The target is an FCD domain-containing protein from Corynebacterium argentoratense: MSKIYGLLAAEAAINKTQEDVDLIKSANIRFIEAPTGRSKQIADGEFHQSIFKAAASPALTDAVLFLEKRVSLSAPEHPWGGANVHEDLEARAASDHSRLVELIEKGDANTASNVAERDVLLDLEVIHRARIAAEIRPVKAD

The starting binder is a nanobody, numbered sequentially rather than by an antibody scheme: QVQLVESGGGLVQAEGSLRLSCLVSGDVKGVVYMGWYRQAPGKQREFVARITITGSTRYADSVRGRFTISKDNSKKTLYLQMGSLQPEDTAVYYCRLVSSEDYWGQGTQVTVSS

Predicted structure:
């Protein structure tokens, strides 16, 4: 999933129009300002969707959306902005989003890919912490 | 070359007040929010307060109602008004600016005597 997202961010940096950049910037502001909980989760998803639109790669977009659906089915809840979200993780996500906007606008495909991969890994860490906070004991094989 | 310079720390008696300032120098694009963190001796750095680009605020439970974060964009300055100070508030206080890059100040000492 992270590699496909990285490819989409690289394609966005290559293929973006000014309208695409403006939409990505607007989506980033909506993420920053969204209230905690479900609204923040929706704003995060809409930010990623704006990048997929700029990438103009329907096959890669379909692939990442398929994988995101499978990850979402395994998540206990939408973890953004709730009591379980560490303030540092939210700050790091906001920084990554703003960096990604800057890189896509500038056309730096390689760096945009790397930051996008980091952004997905951060989302998975947020889900992991929300799952642990919701449970008494993690289910792991030793 | 972005720099964050805190000031306003010092020694104060319990129930006293202090106002911290953080001056931002240099050009920063894409500011997401600014905030204050603190680190007491032997403890991890902890969140105190943050303010977004539109003025929305959030506070740690331990300071809610006693501390107020604000900013003055024309002066490029972040403030933390600290009231009803207790010995537990003793720490080095750090300014943080979150943008496409993550910036920290060097800190200012606040010491609250009983």
């Amino acid at each position: 999933m992270s590699k496909i997202y990285g490819l989409l961010a690289a394609e966005a940096a290559i293929n973006k129009t000014q309208e695409d950049v403006d939409l990505i910037k607007s989506a980033n502001i909506r993420f920053i300002e969204a209230p905690t909980g479900r609204s923040k989760q929706i704003a995060d998803g809409e930010f990623h969707q704006s990048i997929f639109k700029a990438a103009a790669s329907p096959a890669l977009t379909d692939a990442v959306l398929f994988l995101e659906k499978r990850v979402s089915l395994s998540a206990p809840e939408h973890p953004w902005g709730g009591a379980n979200v560490h303030e540092d993780l939210e700050a790091r996500a906001a920084s990554d989003h703003s960096r990604l906007v800057e890189l896509i606008e500038k056309g730096d495909a390689n760096t945009a890919s790397n930051v996008a991969e980091r952004d997905v890994l951060l989302d998975l860490e947020v889900i992991h912490r929300a799952r642990i906070a919701a449970e008494i004991r993690p289910v792991k094989a030793d | 070359q972005v720099q964050l310079v805190e000031s306003g720390g010092g020694l104060v008696q319990a129930e006293g007040s202090l106002r911290l300032s953080c001056l931002v120098s240099g050009d920063v694009k894409g500011v997401v929010y600014m905030g204050w963190y603190r680190q007491a001796p032997g403890k991890q750095r902890e969140f105190v307060a943050r303010i977004t680009i539109t003025g929305s605020t959030r506070y740690a439970d331990s300071v809610r109602g006693r501390f107020t974060i604000s900013k003055d964009n024309s002066k490029k300055t972040l403030y933390l008004q600290m009231g009803s100070l207790q010995p537990e508030d003793t720490a080095v206080y750090y300014c943080r600016l979150v943008s496409s890059e993550d910036y920290w100040g060097q800190g200012t000492q606040v010491t609250v005597s009983s």

The site is largely helical and rich in acidic side chains. The binder's CDR1 rests on target I32, A91 and A94, its CDR2 meets E33, E87 and E90, and its CDR3 follows the target from D88 to E102. All complexes here are computed models, and all binding outcomes are predictions rather than measurements. Each variant is compared with its parent, the best design so far.

## Y33H, R58K and R96K

Binder Y33 rests on target A91, R58 forms salt bridges with target E87 and E90, and R96 pairs with target D88. Is the Y33H, R58K, R96K variant better, worse or the same?

Far worse, by prediction. No reliable pose emerges to show why, but keeping both positive charges is not enough.

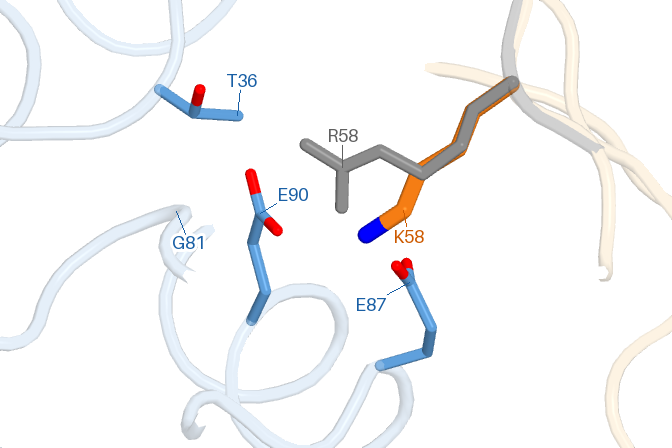
R58K laid onto the parent's pose near target T36, E87 and E90, with the old side chain gray, the new one orange and target residues blue. In every panel, a dashed line is a polar contact in that particular model; the discussion ignores those that don't recur across predictions.

## E101R

Binder E101 forms a salt bridge with target R99. What's the binding verdict on E101R?

No real change is predicted, so the parent stays. The arginine sits near the like charge of target R99, which suggests that the original bridge contributes little.

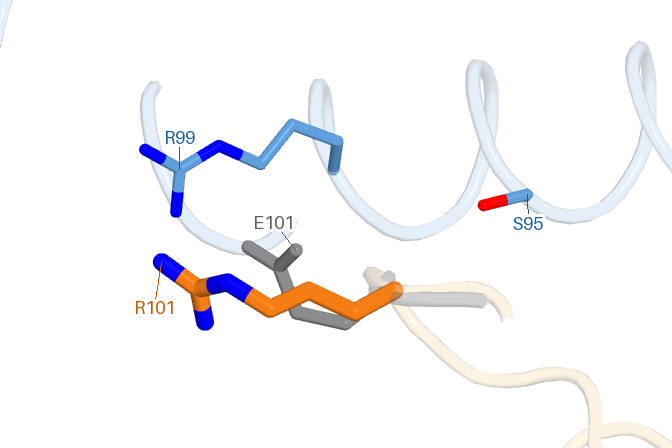
E101R beside target S95 and R99.

## T52Y, S99L and E101Q

Binder T52 hydrogen-bonds to target E33, S99 makes a backbone hydrogen bond to target S95, and E101 pairs with target R99. Is a variant with T52Y, S99L and E101Q worth synthesizing for tighter binding?

No, it is predicted to bind far worse and cannot be placed with confidence. Since position 101 tolerates charge reversal, bulk at 52 or 99 is the likelier problem.

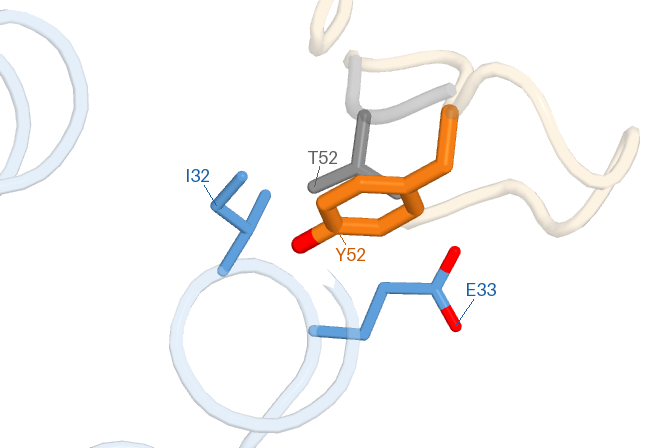
T52Y beside target I32 and E33.

## G30Y and S99A

Binder G30, in CDR1, only grazes target S98, while S99 has its backbone bond to target S95. Would G30Y with S99A leave binding unaffected?

No, predicted binding rises, and this becomes the parent. Y30 lies against target K25, V101 and E102, hydrogen-bonds to E105 and makes a backbone bond to S98. Binder A99 keeps its backbone bond, while R50 and S56 gain contacts with target I32 and E33. The tyrosine's broad ring and polar tip plausibly explain the gain, though neither mutation is tested alone.

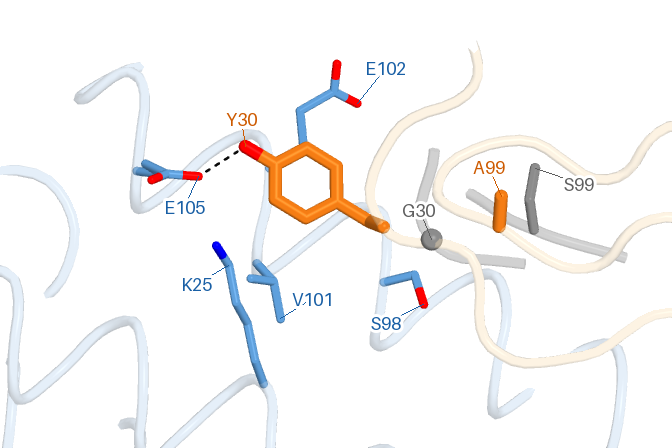
G30Y and S99A with target K25, S98, V101, E102 and E105.

## V31I

Binder V31 has no lasting contact with the target. Is binding enhanced by V31I?

Yes, in the prediction, and the mutation is carried forward. The isoleucine merely brushes target I29, so contacts do not explain the gain.

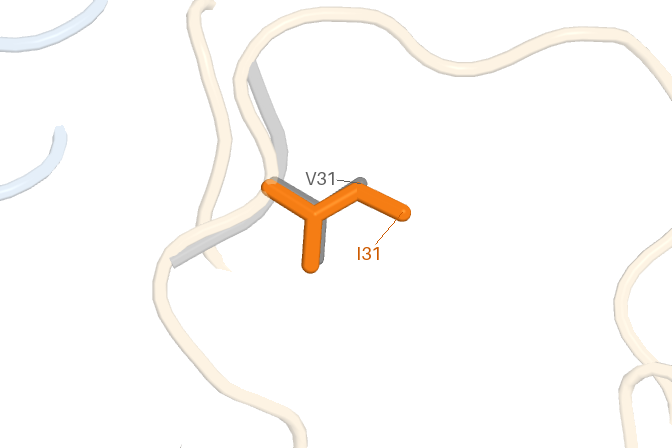
V31I, with no target residue close enough to draw.

## Y30L and R96F

Binder Y30 covers the target patch around V101 and E105, and R96 pairs with target D88. Does Y30L with R96F sacrifice binding strength?

Yes, predicted strength falls sharply, and no dependable pose remains. Leucine lacks tyrosine's hydroxyl and phenylalanine cannot form a salt bridge, so either could be responsible.

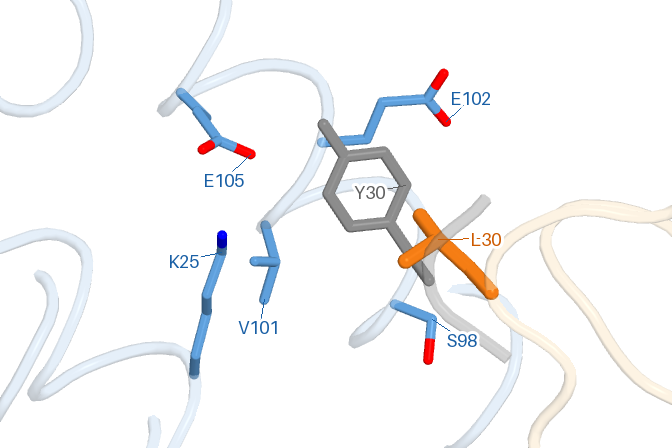
Y30L with target K25, S98, V101, E102 and E105.

## S56T and R58T

In CDR2, S56 touches target E33, while R58 pairs with target E87 and E90 and bonds to the A34 backbone. How does S56T with R58T compare with the parent?

It is predicted to be worse. T56 gains a hydrogen bond to target E33, but T58 loses steady contact, and binder R50 and I53 give up contacts too. Together these losses may outweigh the new bond.

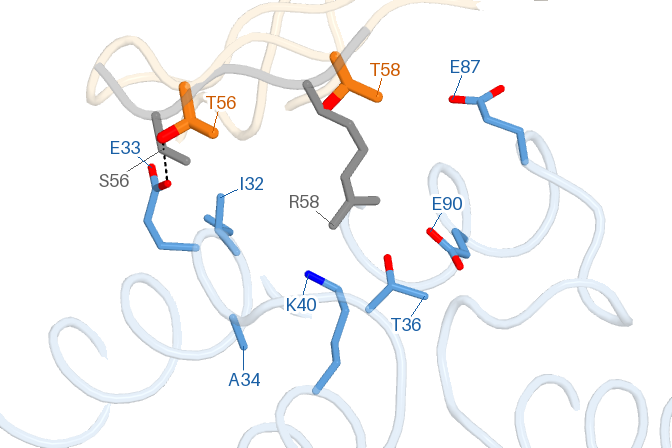
R58T and S56T near target E33, A34, E87 and E90.

## T52R and S100N

Binder T52 and S100 hydrogen-bond to target E33 and E102, respectively. What's the verdict on T52R with S100N?

Strongly unfavorable: much weaker predicted binding, with no trustworthy pose. Arginine complements the nearby acid in charge, but the larger side chains may not fit.

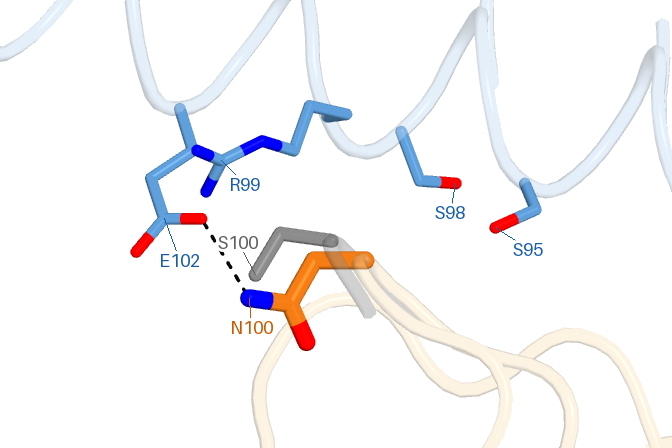
S100N with target S95, S98, R99 and E102.

## Y33M, R96E and E101L

Binder Y33 rests on target I32 and A91, R96 pairs with target D88, and E101 now only skims target S95. Is the Y33M, R96E, E101L variant worth making?

No, it is expected to bind worse. M33 keeps the packing and L101 stays peripheral, but E96 loses the salt bridge, and contacts around CDR2 rearrange. Putting an acid near target D88 is a plausible cause.

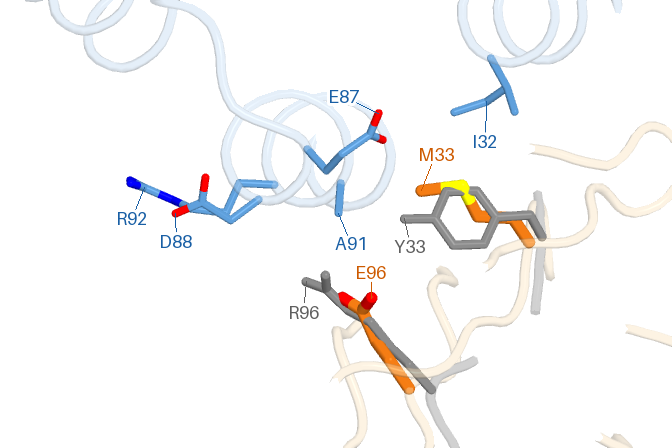
Y33M and R96E near target I32, D88 and A91.

## Y30S and R58G

Binder Y30 lies across target K25, V101, E102 and E105, and R58 bridges to target E87 and E90. Is it true that Y30S with R58G leaves binding unaffected?

No, predicted binding drops steeply, and the pose is uncertain. Shrinking both large side chains probably removes too much contact surface.

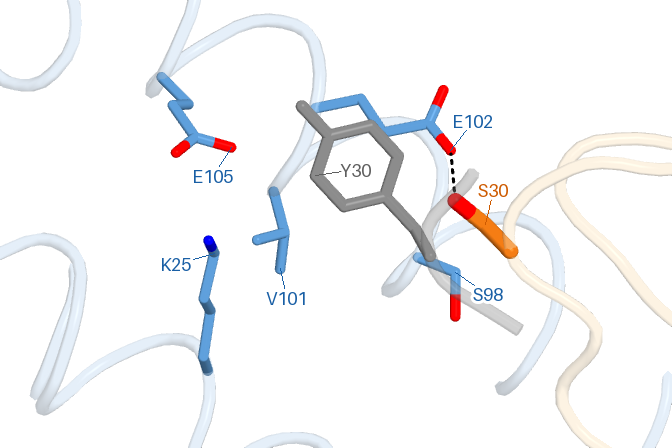
Y30S with target K25, S98, V101, E102 and E105.

## S56K and A99S

Binder S56 touches target E33, and A99 makes a backbone bond to target S95. Do S56K and A99S enhance binding?

No, computed binding is essentially unaltered, and the parent stays. K56 bonds to the backbone of target E33, and S99 keeps the bond to target S95. Binder R50 gains a bridge to target E90 while V98 leaves target A91, so gains and losses may cancel.

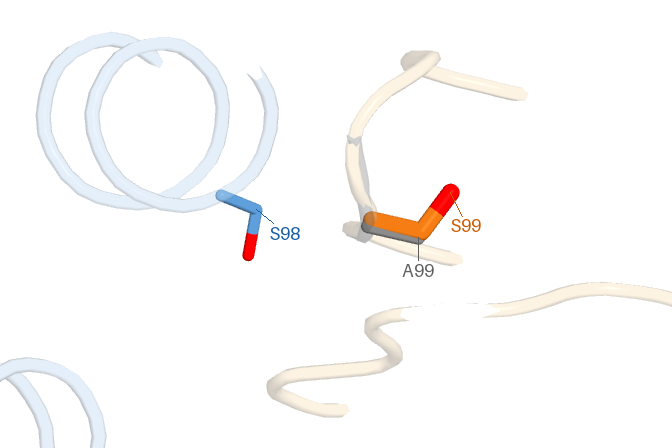
A99S beside target S98.

## I31P, V32A and S100A

Binder I31 brushes target I29, V32 rests on target I32, and S100 touches target S98 and hydrogen-bonds to E102. Do I31P, V32A and S100A cost binding strength?

No, predicted strength improves, and all three join the parent. P31 grazes target I32, A32 still rests on it, and A100 trades its hydrogen bond for packing against target R99 and E102. Binder K29, Y30 and T52 gain packing, while Y33, R50 and S56 lose some contact. Smaller side chains and a stiffer CDR1 may let the loops settle closer, though the individual effects are unresolved.

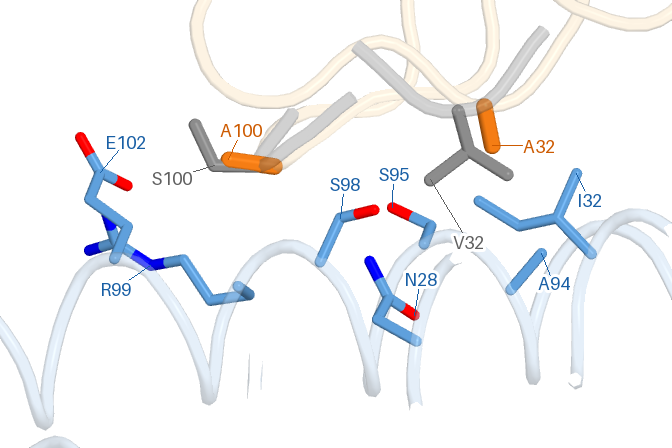
S100A and V32A near target I32, S98, R99 and E102.

## K29H and R58E

Binder K29 leans on target E102, and R58 pairs with target E87 and E90. Is K29H with R58E better, worse or the same?

About the same in the prediction, so neither is kept. E58 loses both bridges, but H29 hydrogen-bonds to target E102 and binder R50 picks up target E90. These may compensate, and R58 appears replaceable in this setting.

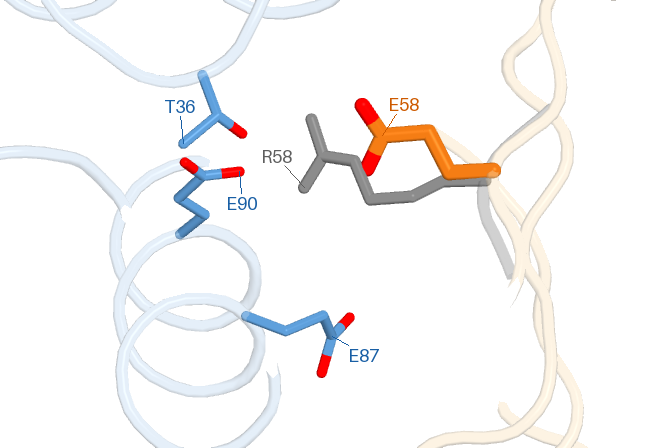
R58E with target T36, E87 and E90.

## T52K and D102T

Binder T52 sits against target I32 and hydrogen-bonds to E33, while binder D102 hardly reaches target S95. What's the verdict on T52K with D102T?

Unfavorable: weaker predicted binding. K52 bonds to the target backbone at I32 and A34, and T102 bonds to target S95. However, the lysine loses the bond to target E33 and approaches the like charge of target K40, and binder R58 loses its bridge to target E90. Those costs may outweigh the added bonds.

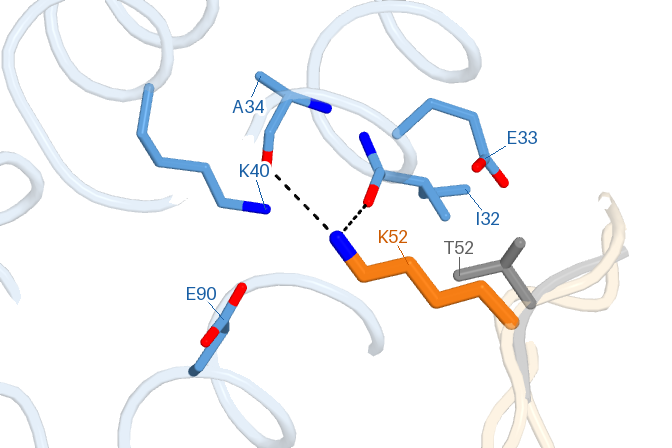
T52K with target I32, E33, A34, K40 and E90.

## Y30N, Y33W and A100P

Binder Y30 fills the patch around target V101, Y33 packs and bonds at target A91, and A100 touches target R99 and E102. Is the Y30N, Y33W, A100P variant worth synthesizing?

No, it is predicted to bind far worse. W33 still touches target A91, without the hydrogen bond, and P100 stays against the helix, but N30 only skims target S98 and E102. Losing the tyrosine's footprint is the likeliest cause.

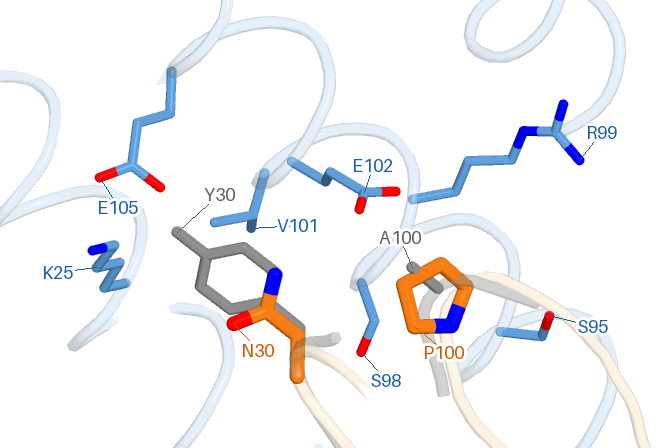
Y30N and A100P near target K25, S98, R99, V101, E102 and E105.

## T54H and V98M

Binder T54 holds target E33 through side-chain and backbone hydrogen bonds, and V98 nestles against target A91, A94 and S95. Would T54H with V98M leave binding as it is?

No, modelled binding falls greatly. H54 packs against target I29, I32 and E33 without those bonds, and M98 makes only glancing contact. The pose shifts, taking binder Y30 off target K25, perhaps because the larger residues cannot fit the original arrangement.

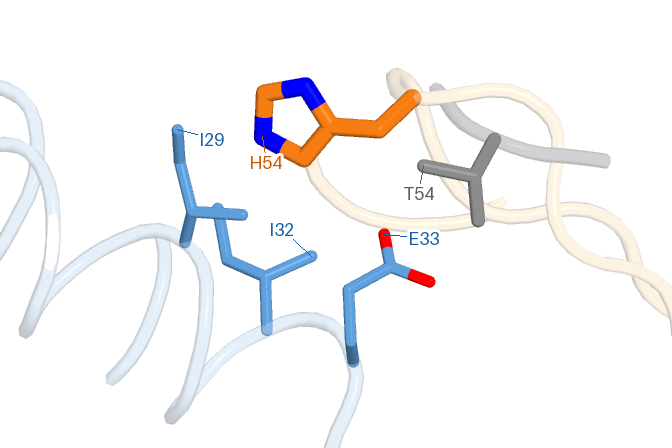
T54H with target I29, I32 and E33.

## Y30P, P31T and A100L

Binder Y30 covers target V101 and its neighbors, P31 grazes target I32, and A100 meets target R99 and E102. Do Y30P, P31T and A100L sacrifice strength?

Yes, the predicted loss is large. T31 bonds to target S98 and L100 touches target S98 and E102, but P30 has no stable contact. The new contacts apparently cannot replace the tyrosine's.

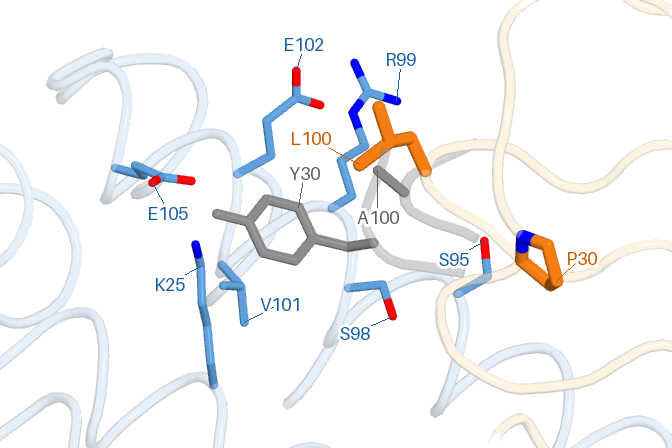
A100L and Y30P near target K25, S98, R99, V101, E102 and E105.

## A32F and A99N

Binder A32 rests on target I32, and A99 makes a backbone bond to target S95. Is A32F with A99N better, worse or the same?

Far worse, by prediction. There is no reliable pose to explain it, although both mutations add bulk where space may be tight.

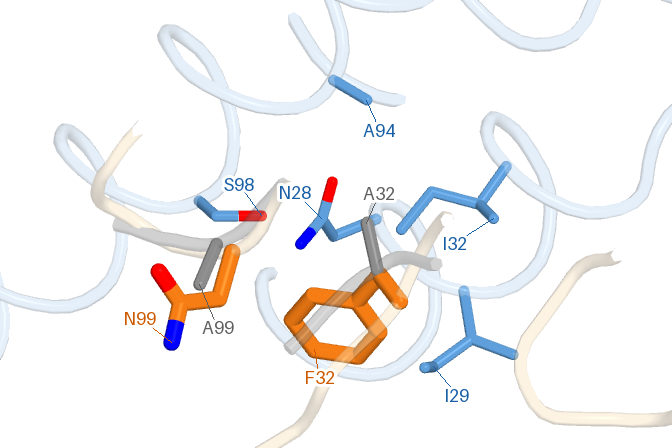
A32F and A99N with target N28, I29, I32, A94 and S98.

## What does this target want?

The best design carries G30Y, V31P, V32A, S99A and S100A, and is predicted to bind far better than the start, with a confidently modelled interface: QVQLVESGGGLVQAEGSLRLSCLVSGDVKYPAYMGWYRQAPGKQREFVARITITGSTRYADSVRGRFTISKDNSKKTLYLQMGSLQPEDTAVYYCRLVAAEDYWGQGTQVTVSS

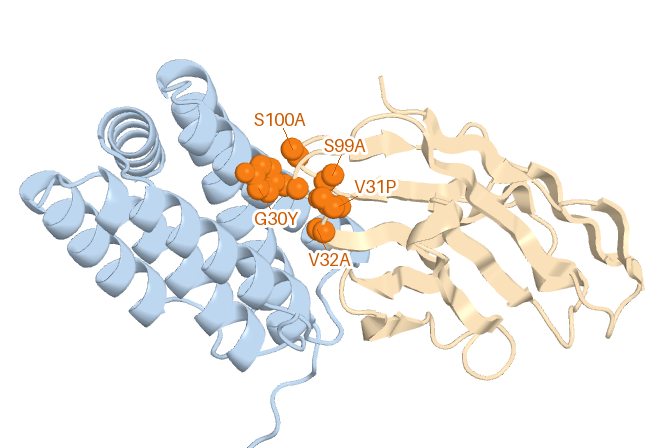
The final complex, with the target pale blue, the binder pale orange and side chains that differ from the start as orange spheres.

The predictions favor tyrosine at binder position 30, lying across target K25, V101 and E102 and bonding to E105. Every variant that replaces it fares far worse, though each also carries other mutations. They favor compact residues close to the target helices: binder P31, A32, V98, A100, and alanine or serine at 99.

For the target's acids, they favor short hydrogen-bonding threonines at binder 52 and 54 facing E33, and arginine at 96 facing D88. Binder Y33 and F47 add packing against target A91 and E87. Binder R58 pairs with target E87 and E90 but can be replaced in at least one combination, and the charge at binder 101 seems to matter little.

The predictions argue against combinations that add bulk at binder 32, 52, 54, 98 or 99, strip the ring from 30, or remove the arginine at 96. A new hydrogen bond is no assurance of better predicted binding when existing contacts are lost along with it.